Changing a minibinder against a bacterial DUF4180 domain-containing protein

Target, a bacterial DUF4180 domain-containing protein: MNIQTHLINNTKVAEVISDEMIIRTAEDGLGLLGDIYYQGFDNLIIYDRNITVDFFDLKNRIAGEILQKFSNYRVRLAIVGDFTNYSGKSIRDFIFESNKMGHINFVSSLSEALAKLSKR

Starting binder: MISEEKKEEGLEIMEENYDDYLKLYDFFEDEKFTAEEFAELMAYAKEEMSDENYTNVWFVYATFAAAH

Predicted complex (target, then binder):
């Protein structure tokens, strides 16, 4: 796993660069959070291709555990992917409300992720 | 409609435990509040808590609500 650093408007953002599945369990997500937190990042970008599809099934608690910890450590997150095909009410409401709060963001491109994380 | 007493009780628990996933999840699983009362409580919490602490609690509530 490689981390690319972005500096935008004095905001330091870590981007995960990998072809591998990085987040398969809640423990994987907490491990990633810890790694970037102790490297001094408080903004993270990761791609949906690096996250298990089970993350998006809210009832298995993976998303809740991981994202609550990101919020708890005040590390902002942008997940880059295509979310237009989620049809379940729970996941659609979750994405909508999360984007509205702005701490955890579901976006469609790197450019959008950087714009979201460089704003307050 | 949730009573003022229940709103303040729920808010106190969420403010004391906003960073504790398991304790918050157990709170939501308690039979003390109905689903409608929790929805009202979350709206109240959004008004009263800091955005950061509300976000912590909301992620736990959303996973609970999806399972129930």
């Amino acid at each position: 796993m490689n981390i690319q650093t972005h500096l935008i408007n004095n905001t330091k953002v870590a981007e995960v660069i990998s072809d591998e599945m990085i987040i398969r369990t809640a423990e994987d997500g907490l491990g990633l959070l810890g790694d970037i937190y102790y490297q001094g990042f408080d903004n993270l970008i990761i791609y949906d291709r690096n996250i298990t599809v089970d993350f998006f099934d809210l009832k298995n608690r993976i998303a809740g555990e991981i994202l609550q910890k990101f919020s708890n450590y005040r590390v902002r997150l942008a997940i880059v992917g295509d979310f237009t095909n989620y049809s379940g009410k729970s996941i659609r409401d979750f994405i909508f409300e999360s984007n509205k709060m702005g701490h955890i963001n579901f976006v469609s491109s790197l450019s959008e992720a950087l714009a979201k994380l460089s704003k307050r | 409609m949730i009573s003022e007493e229940k709103k303040e009780e729920g808010l106190e628990i969420m403010e004391e435990n906003y960073d504790d996933y398991l304790k918050l999840y157990d709170f939501f699983e308690d039979e003390k509040f109905t689903a409608e009362e929790f929805a009202e409580l979350m709206a109240y919490a959004k008004e009263e808590m800091s955005d950061e602490n509300y976000t912590n609690v909301w992620f736990v509530y959303a996973t609970f609500a999806a399972a129930h």

Every structure and outcome here comes from computer prediction, and nothing has been measured in the lab.

1. What happens when Y54R and A62K put two positive charges into the binder's fourth helix? Result: the mutant is predicted to bind far worse than its parent, the starting design, and is dropped. In the parent, binder Tyr54 rests on target Met101 and binder Ala62 on target Phe94. The mutant cannot be placed reliably on the target. Long, charged side chains probably suit these greasy partners poorly, though either change could be responsible.

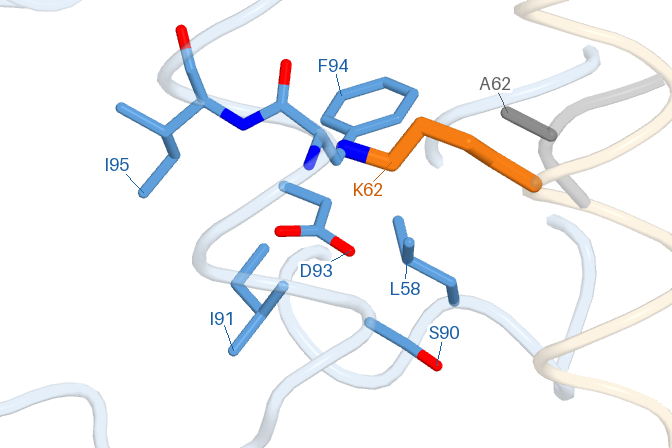
A62K laid onto the parent's pose near target Leu58, Asp93 and Phe94, with the old side chain gray, the new one orange and target residues blue. Each close-up shows one of several predicted models, with close polar atoms joined by dashes; the text counts only contacts that most of the models share.

2. Does a larger side chain near the end of helix 4, A67L, make a difference? Result: predicted binding is about the same, and the parent stays. Alanine and leucine both lie against target Lys59, so the extra carbons find no new partner.

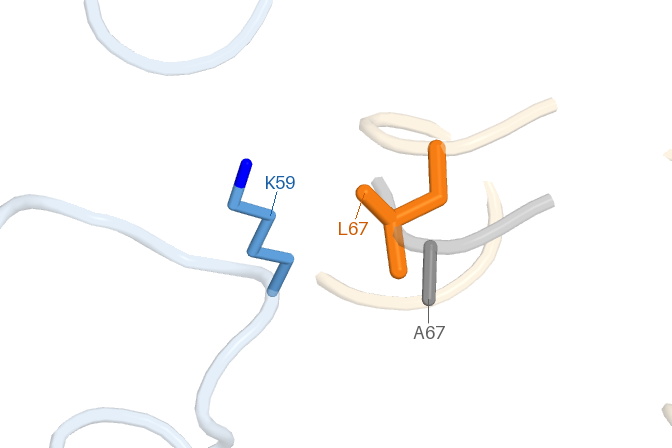
A67L beside target Lys59.

3. How does the binder respond to W58D in helix 4? Result: the modelled interaction gets much weaker, so the tryptophan stays. Binder Trp58 spreads across target Phe94, Glu97 and Met101, whereas the mutant has no dependable pose. Aspartate gives up a broad nonpolar face and would bring negative charge near target Glu97, both plausible costs.

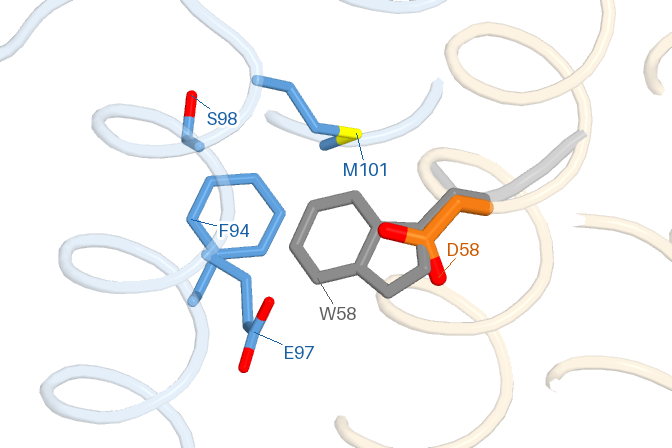
W58D laid onto the parent's pose, with target Phe94, Glu97, Ser98 and Met101.

4. What if F59W and T63F enlarge two side chains a turn apart on helix 4? Result: this mutant is predicted to bind far worse and is set aside. Binder Phe59 nestles among target Leu67, Gln68, Ser71, Phe94 and Ile104, while binder Thr63 sits against target Gly64. No convincing complex emerges with the larger residues. Crowding is a reasonable guess, but the two changes cannot be judged separately.

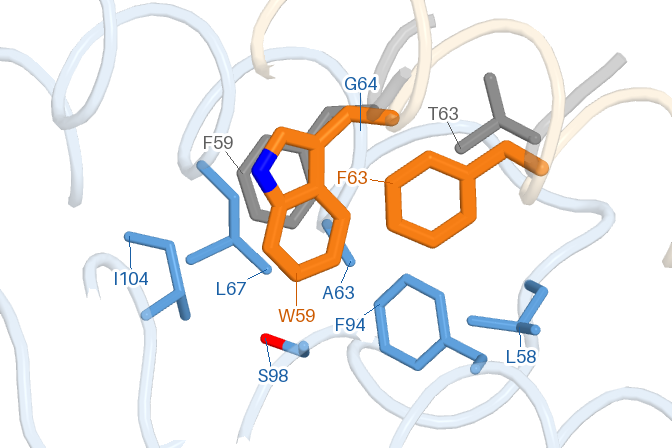
F59W and T63F among target Leu58, Gly64, Leu67, Phe94 and Ile104.

5. What does a polar amide do in the middle of helix 4, as in V60N? Result: predicted binding is much weaker, and the parent is kept. Binder Val60 leans on target Gln68. Asparagine could in principle hydrogen bond to glutamine, yet the mutant finds no reliable placement. The position may need a nonpolar side chain, and asparagine is also a poor helix former.

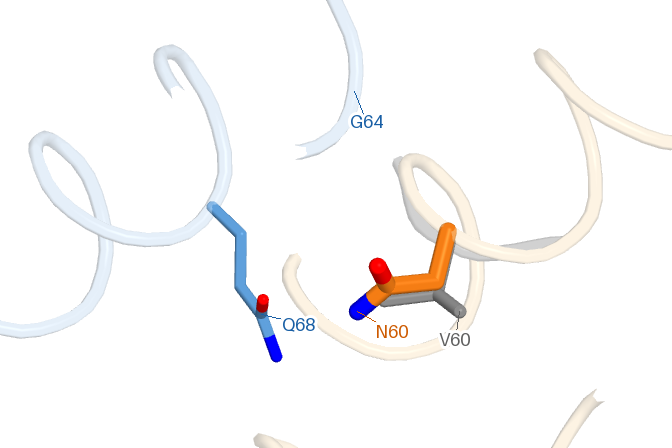
V60N near target Gly64 and Gln68.

6. How does Y18G, in a binder loop, fare together with V60H? Result: the modelled interaction gets weaker, and neither change is kept. Both parent residues meet target Gln68, Tyr18 through a backbone hydrogen bond and Val60 through packing. The mutant's pose is too uncertain to read. Glycine may loosen the loop, and histidine may fit poorly in valine's place.

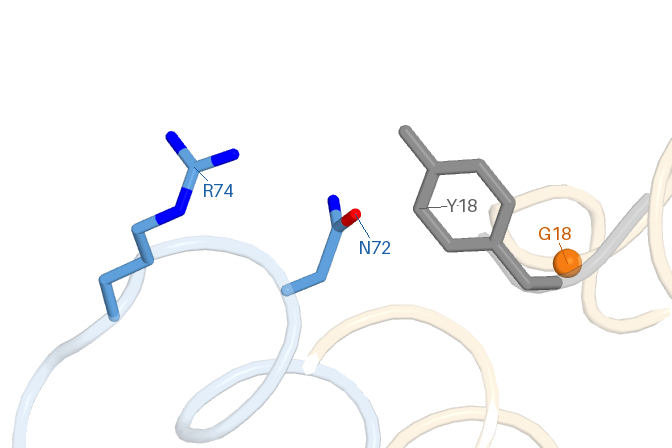
Y18G with target Asn72 and Arg74.

7. What does V60H do alone? Result: the mutant is predicted to bind far worse, so the parent stands. Valine's contact with target Gln68 again gives way to an uncertain pose. Histidine is thus enough to do harm and, like asparagine, may be too polar here. The contacts do not explain why the loss is milder alongside Y18G.

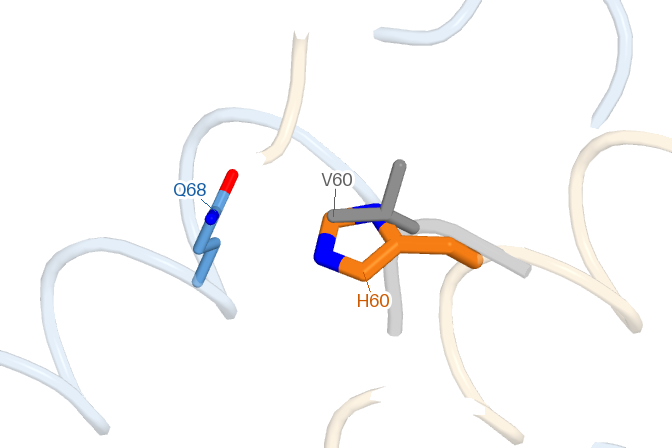
V60H beside target Gln68.

8. What comes of adding hydrophobic bulk to helix 4 with T55F and A62L? Result: the pair is predicted to bind worse and is discarded. Binder Thr55 touches target Met101 and binder Ala62 touches target Phe94, but the mutant has no trustworthy pose. Both mutants that enlarge position 62 lose ground, which hints at limited room, although each carries a second change.

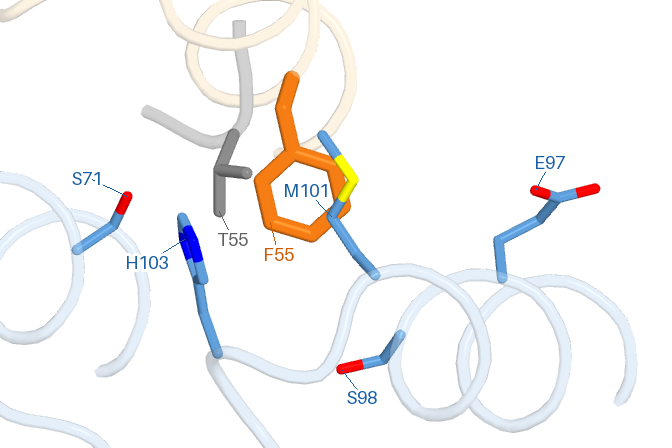
T55F near target Ser71, Met101 and His103.

9. And what of leucine in the middle of helix 4, V60L? Result: the modelled interaction gets much stronger, and this mutant becomes the parent. Whereas valine touches target Gln68, binder Leu60 has no consistent contact with the target. The gains appear elsewhere: binder Asp19 makes a backbone hydrogen bond to target Gln68, binder Tyr21 reaches target Arg61, and binder Thr63 reaches target Leu58. Binder Tyr54 leaves target Met101. Leucine is nonpolar, unlike asparagine and histidine, and favors helices more than valine does, so it may help by settling the binder's own fold.

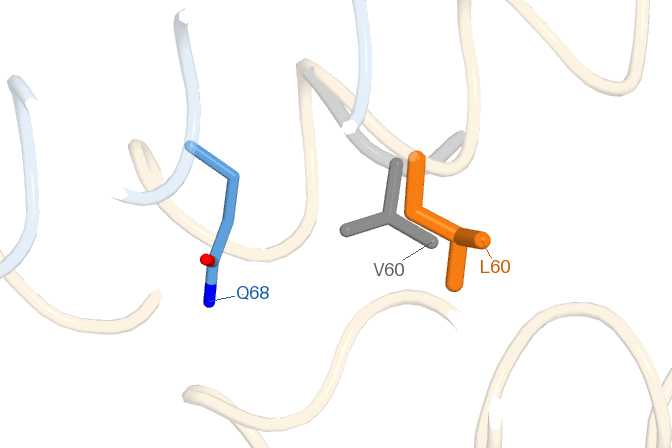
V60L beside target Gln68.

10. Does it matter if E52D shortens an acidic side chain early in helix 4? Result: predicted binding is essentially unchanged, and the parent keeps Glu52. Glutamate lies against target Arg74, and aspartate retains that contact while adding a salt bridge. Meanwhile binder Asp19 loses its backbone hydrogen bond to target Gln68, so gain and loss may cancel.

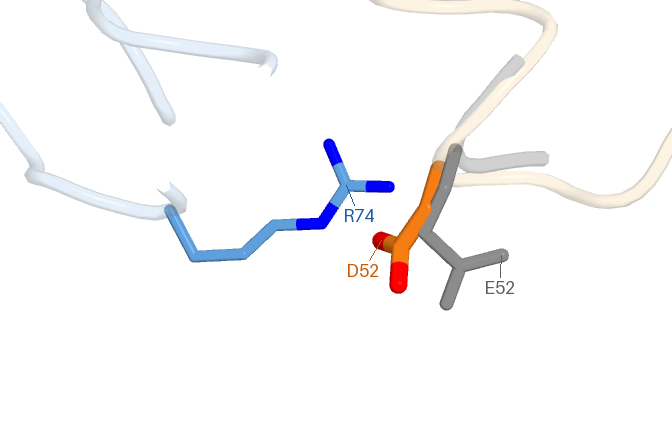
E52D beside target Arg74.

11. What is the effect of N56P, one turn further along helix 4? Result: the mutant is predicted to bind worse and is not kept. Binder Asn56 hydrogen bonds to target Ser71 and Asn72, including the latter's backbone. Proline only rests against target Gln68 and Ser71, and binder Phe59 loses touch with that serine. The missing hydrogen bonds probably matter, and proline may also strain the helix.

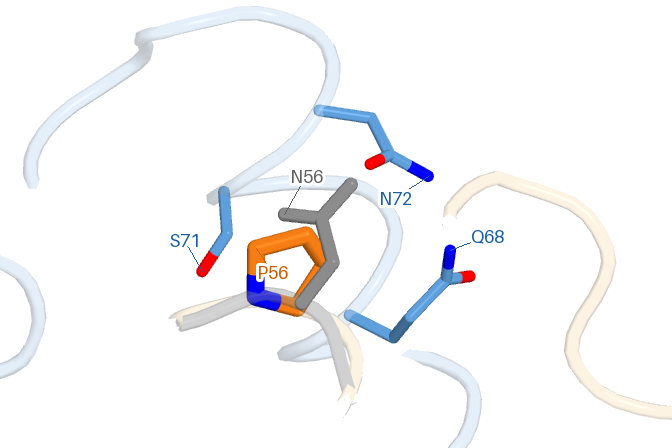
N56P with target Gln68, Ser71 and Asn72.

12. What if D19N removes a negative charge from the binder's loop while A67E adds one to helix 4? Result: the modelled interaction weakens greatly, and both changes are dropped. In the parent, the backbone bond from Asp19 goes to target Gln68, and Ala67 meets target Lys59. Glutamate near lysine might look attractive, but the mutant yields no credible pose. The contacts do not reveal which change is at fault.

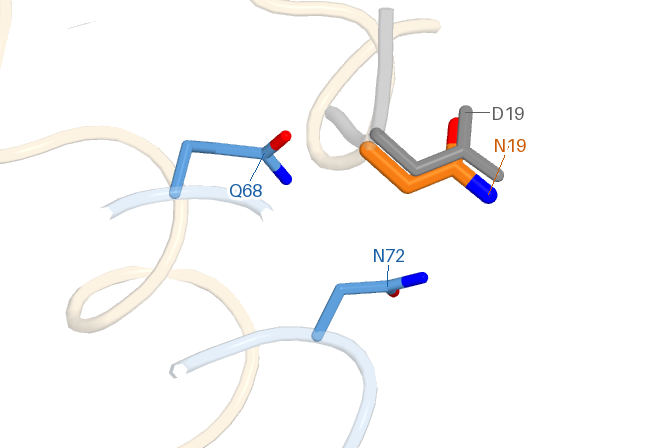
D19N near target Gln68 and Asn72.

13. How does helix 2 take to branched aliphatic side chains, with Y21V and Y25I? Result: predicted binding is far worse, leaving the parent in place. Binder Tyr21 covers target Arg61, Gly64, Glu65 and Gln68, and binder Tyr25 also lies on that arginine. Without the two rings, the binder's placement becomes uncertain. Shorter side chains probably cannot span this surface, though the loss cannot be assigned to either one.

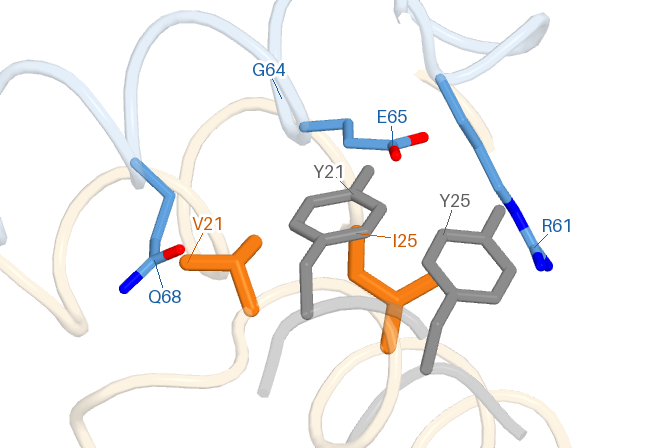
Y21V and Y25I facing target Arg61, Gly64, Glu65 and Gln68.

14. What follows when E29N neutralizes a charge in helix 2? Result: the modelled interaction gets weaker, so Glu29 stays. This binder glutamate only grazes target Arg61, and asparagine makes no lasting target contact. Binder Thr63 also slips off target Leu58. Even a glancing contact may be useful when opposite charges attract across it.

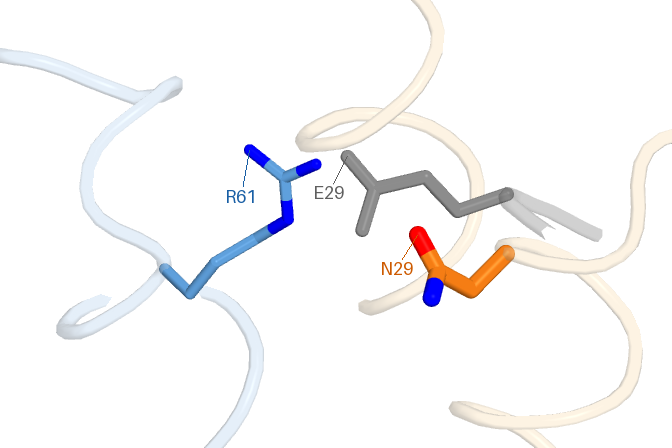
E29N near target Arg61.

15. What do N56Q and F59Y, two modest extensions in helix 4, do together? Result: the mutant is predicted to bind better and takes over as parent. Binder Gln56 hydrogen bonds to target Gln68 and Asn72, where asparagine bonds to Ser71 and Asn72. Binder Tyr59 keeps most of phenylalanine's packing, adds target Ser98 and Met101, and hydrogen bonds to Ser98. These gains seem to outweigh the loss of backbone bonds from binder Tyr18 and Asp19 to target Gln68, but neither change can be credited alone.

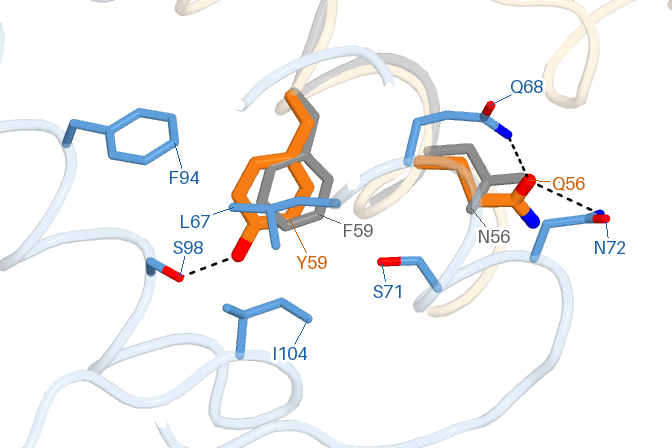
N56Q and F59Y among target Gln68, Ser71, Asn72, Phe94 and Ser98.

16. What happens when Y21F in helix 2 and T55I in helix 4 each remove a hydroxyl? Result: the modelled interaction gets stronger, and both changes pass into the new parent. Binder Phe21 stays on target Gly64, Glu65 and Gln68 but leaves target Arg61, which binder Thr63 now meets. Binder Ile55 trades threonine's packing on target Met101 for light contact with target Ser71, Met101 and His103. Having fewer polar groups to bury may help, though the contacts give no clear cause.

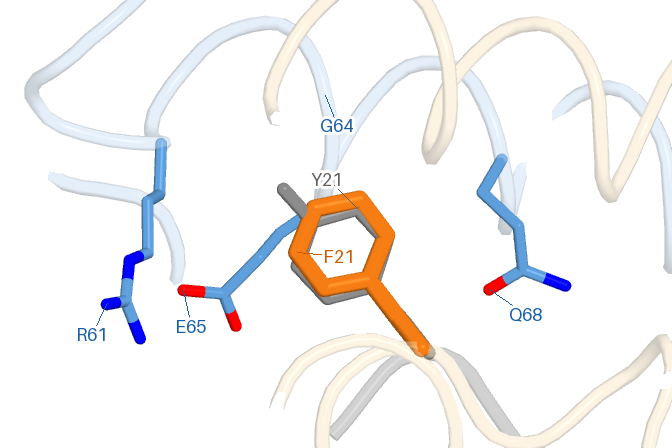
Y21F with target Arg61, Gly64, Glu65 and Gln68.

17. How do two smaller side chains in helix 4, W58F and T63S, compare with the parent's? Result: this mutant is predicted to bind far worse and is rejected. Binder Phe58 keeps target Phe94 and Glu97 but misses Met101, while binder Ser63 still touches target Arg61. Binder Tyr59 loses target Gln68 and Met101, and a new contact between binder Ala66 and target Lys59 apparently does not compensate.

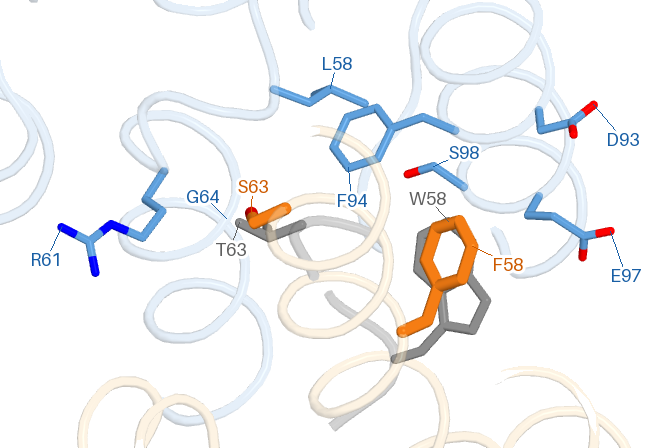
W58F and T63S near target Arg61, Gly64, Phe94 and Glu97.

18. What does W58F do by itself? Result: the modelled interaction gets much weaker, and the parent is retained. Here binder Phe58 reaches the same target residues as tryptophan: Phe94, Glu97 and Met101. However, binder Tyr59 loses its packing on target Ser98 and Met101, while binder Ala66 again gains target Lys59. Tryptophan's larger ring may both cover the patch more fully and hold its neighbor in position.

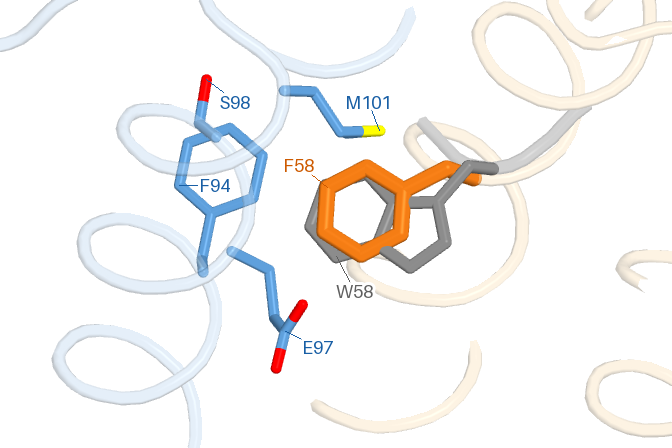
W58F with target Phe94, Glu97, Ser98 and Met101.

The best design overall is mutant 16, which carries Y21F, T55I, N56Q, F59Y and V60L. Its interface is modelled with confidence, and it is predicted to bind far better than the starting design.

Final binder: MISEEKKEEGLEIMEENYDDFLKLYDFFEDEKFTAEEFAELMAYAKEEMSDENYIQVWYLYATFAAAH

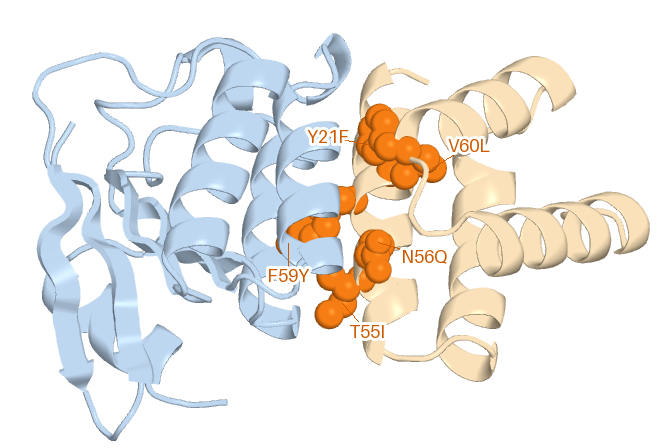
The whole final complex, with the target pale blue, the binder pale orange and the side chains that differ from the start as orange spheres.

The predictions favor a binder that lays large aromatic rings from helix 4 on the target's hydrophobic patch around Phe94 and Met101. Binder position 58 wants tryptophan, for which even phenylalanine is a poor substitute. Tyrosine at 59, hydrogen bonding to target Ser98, does well in combination with glutamine at 56, which bonds to target Gln68. Leucine at binder position 60 gives the largest predicted gain, apparently by supporting the interface indirectly.

Around this core, the predictions favor aromatic residues at binder positions 21 and 25, against the target stretch from Arg61 to Gln68, with Phe21 tested only alongside Ile55. They also favor acidic residues at binder positions 29 and 52, which form salt bridges with target Arg61 and Arg74 in the final model. Either acid serves at 52, and either alanine or leucine at 67.

In the binder, the predictions argue against replacing Trp58 with something smaller, putting polar residues at 60 or proline at 56, and neutralizing Glu29. On the less direct evidence of paired changes, they also discourage added bulk at 62 and 63, tryptophan at 59, new positive charges facing the hydrophobic patch, and removal of the two rings on helix 2.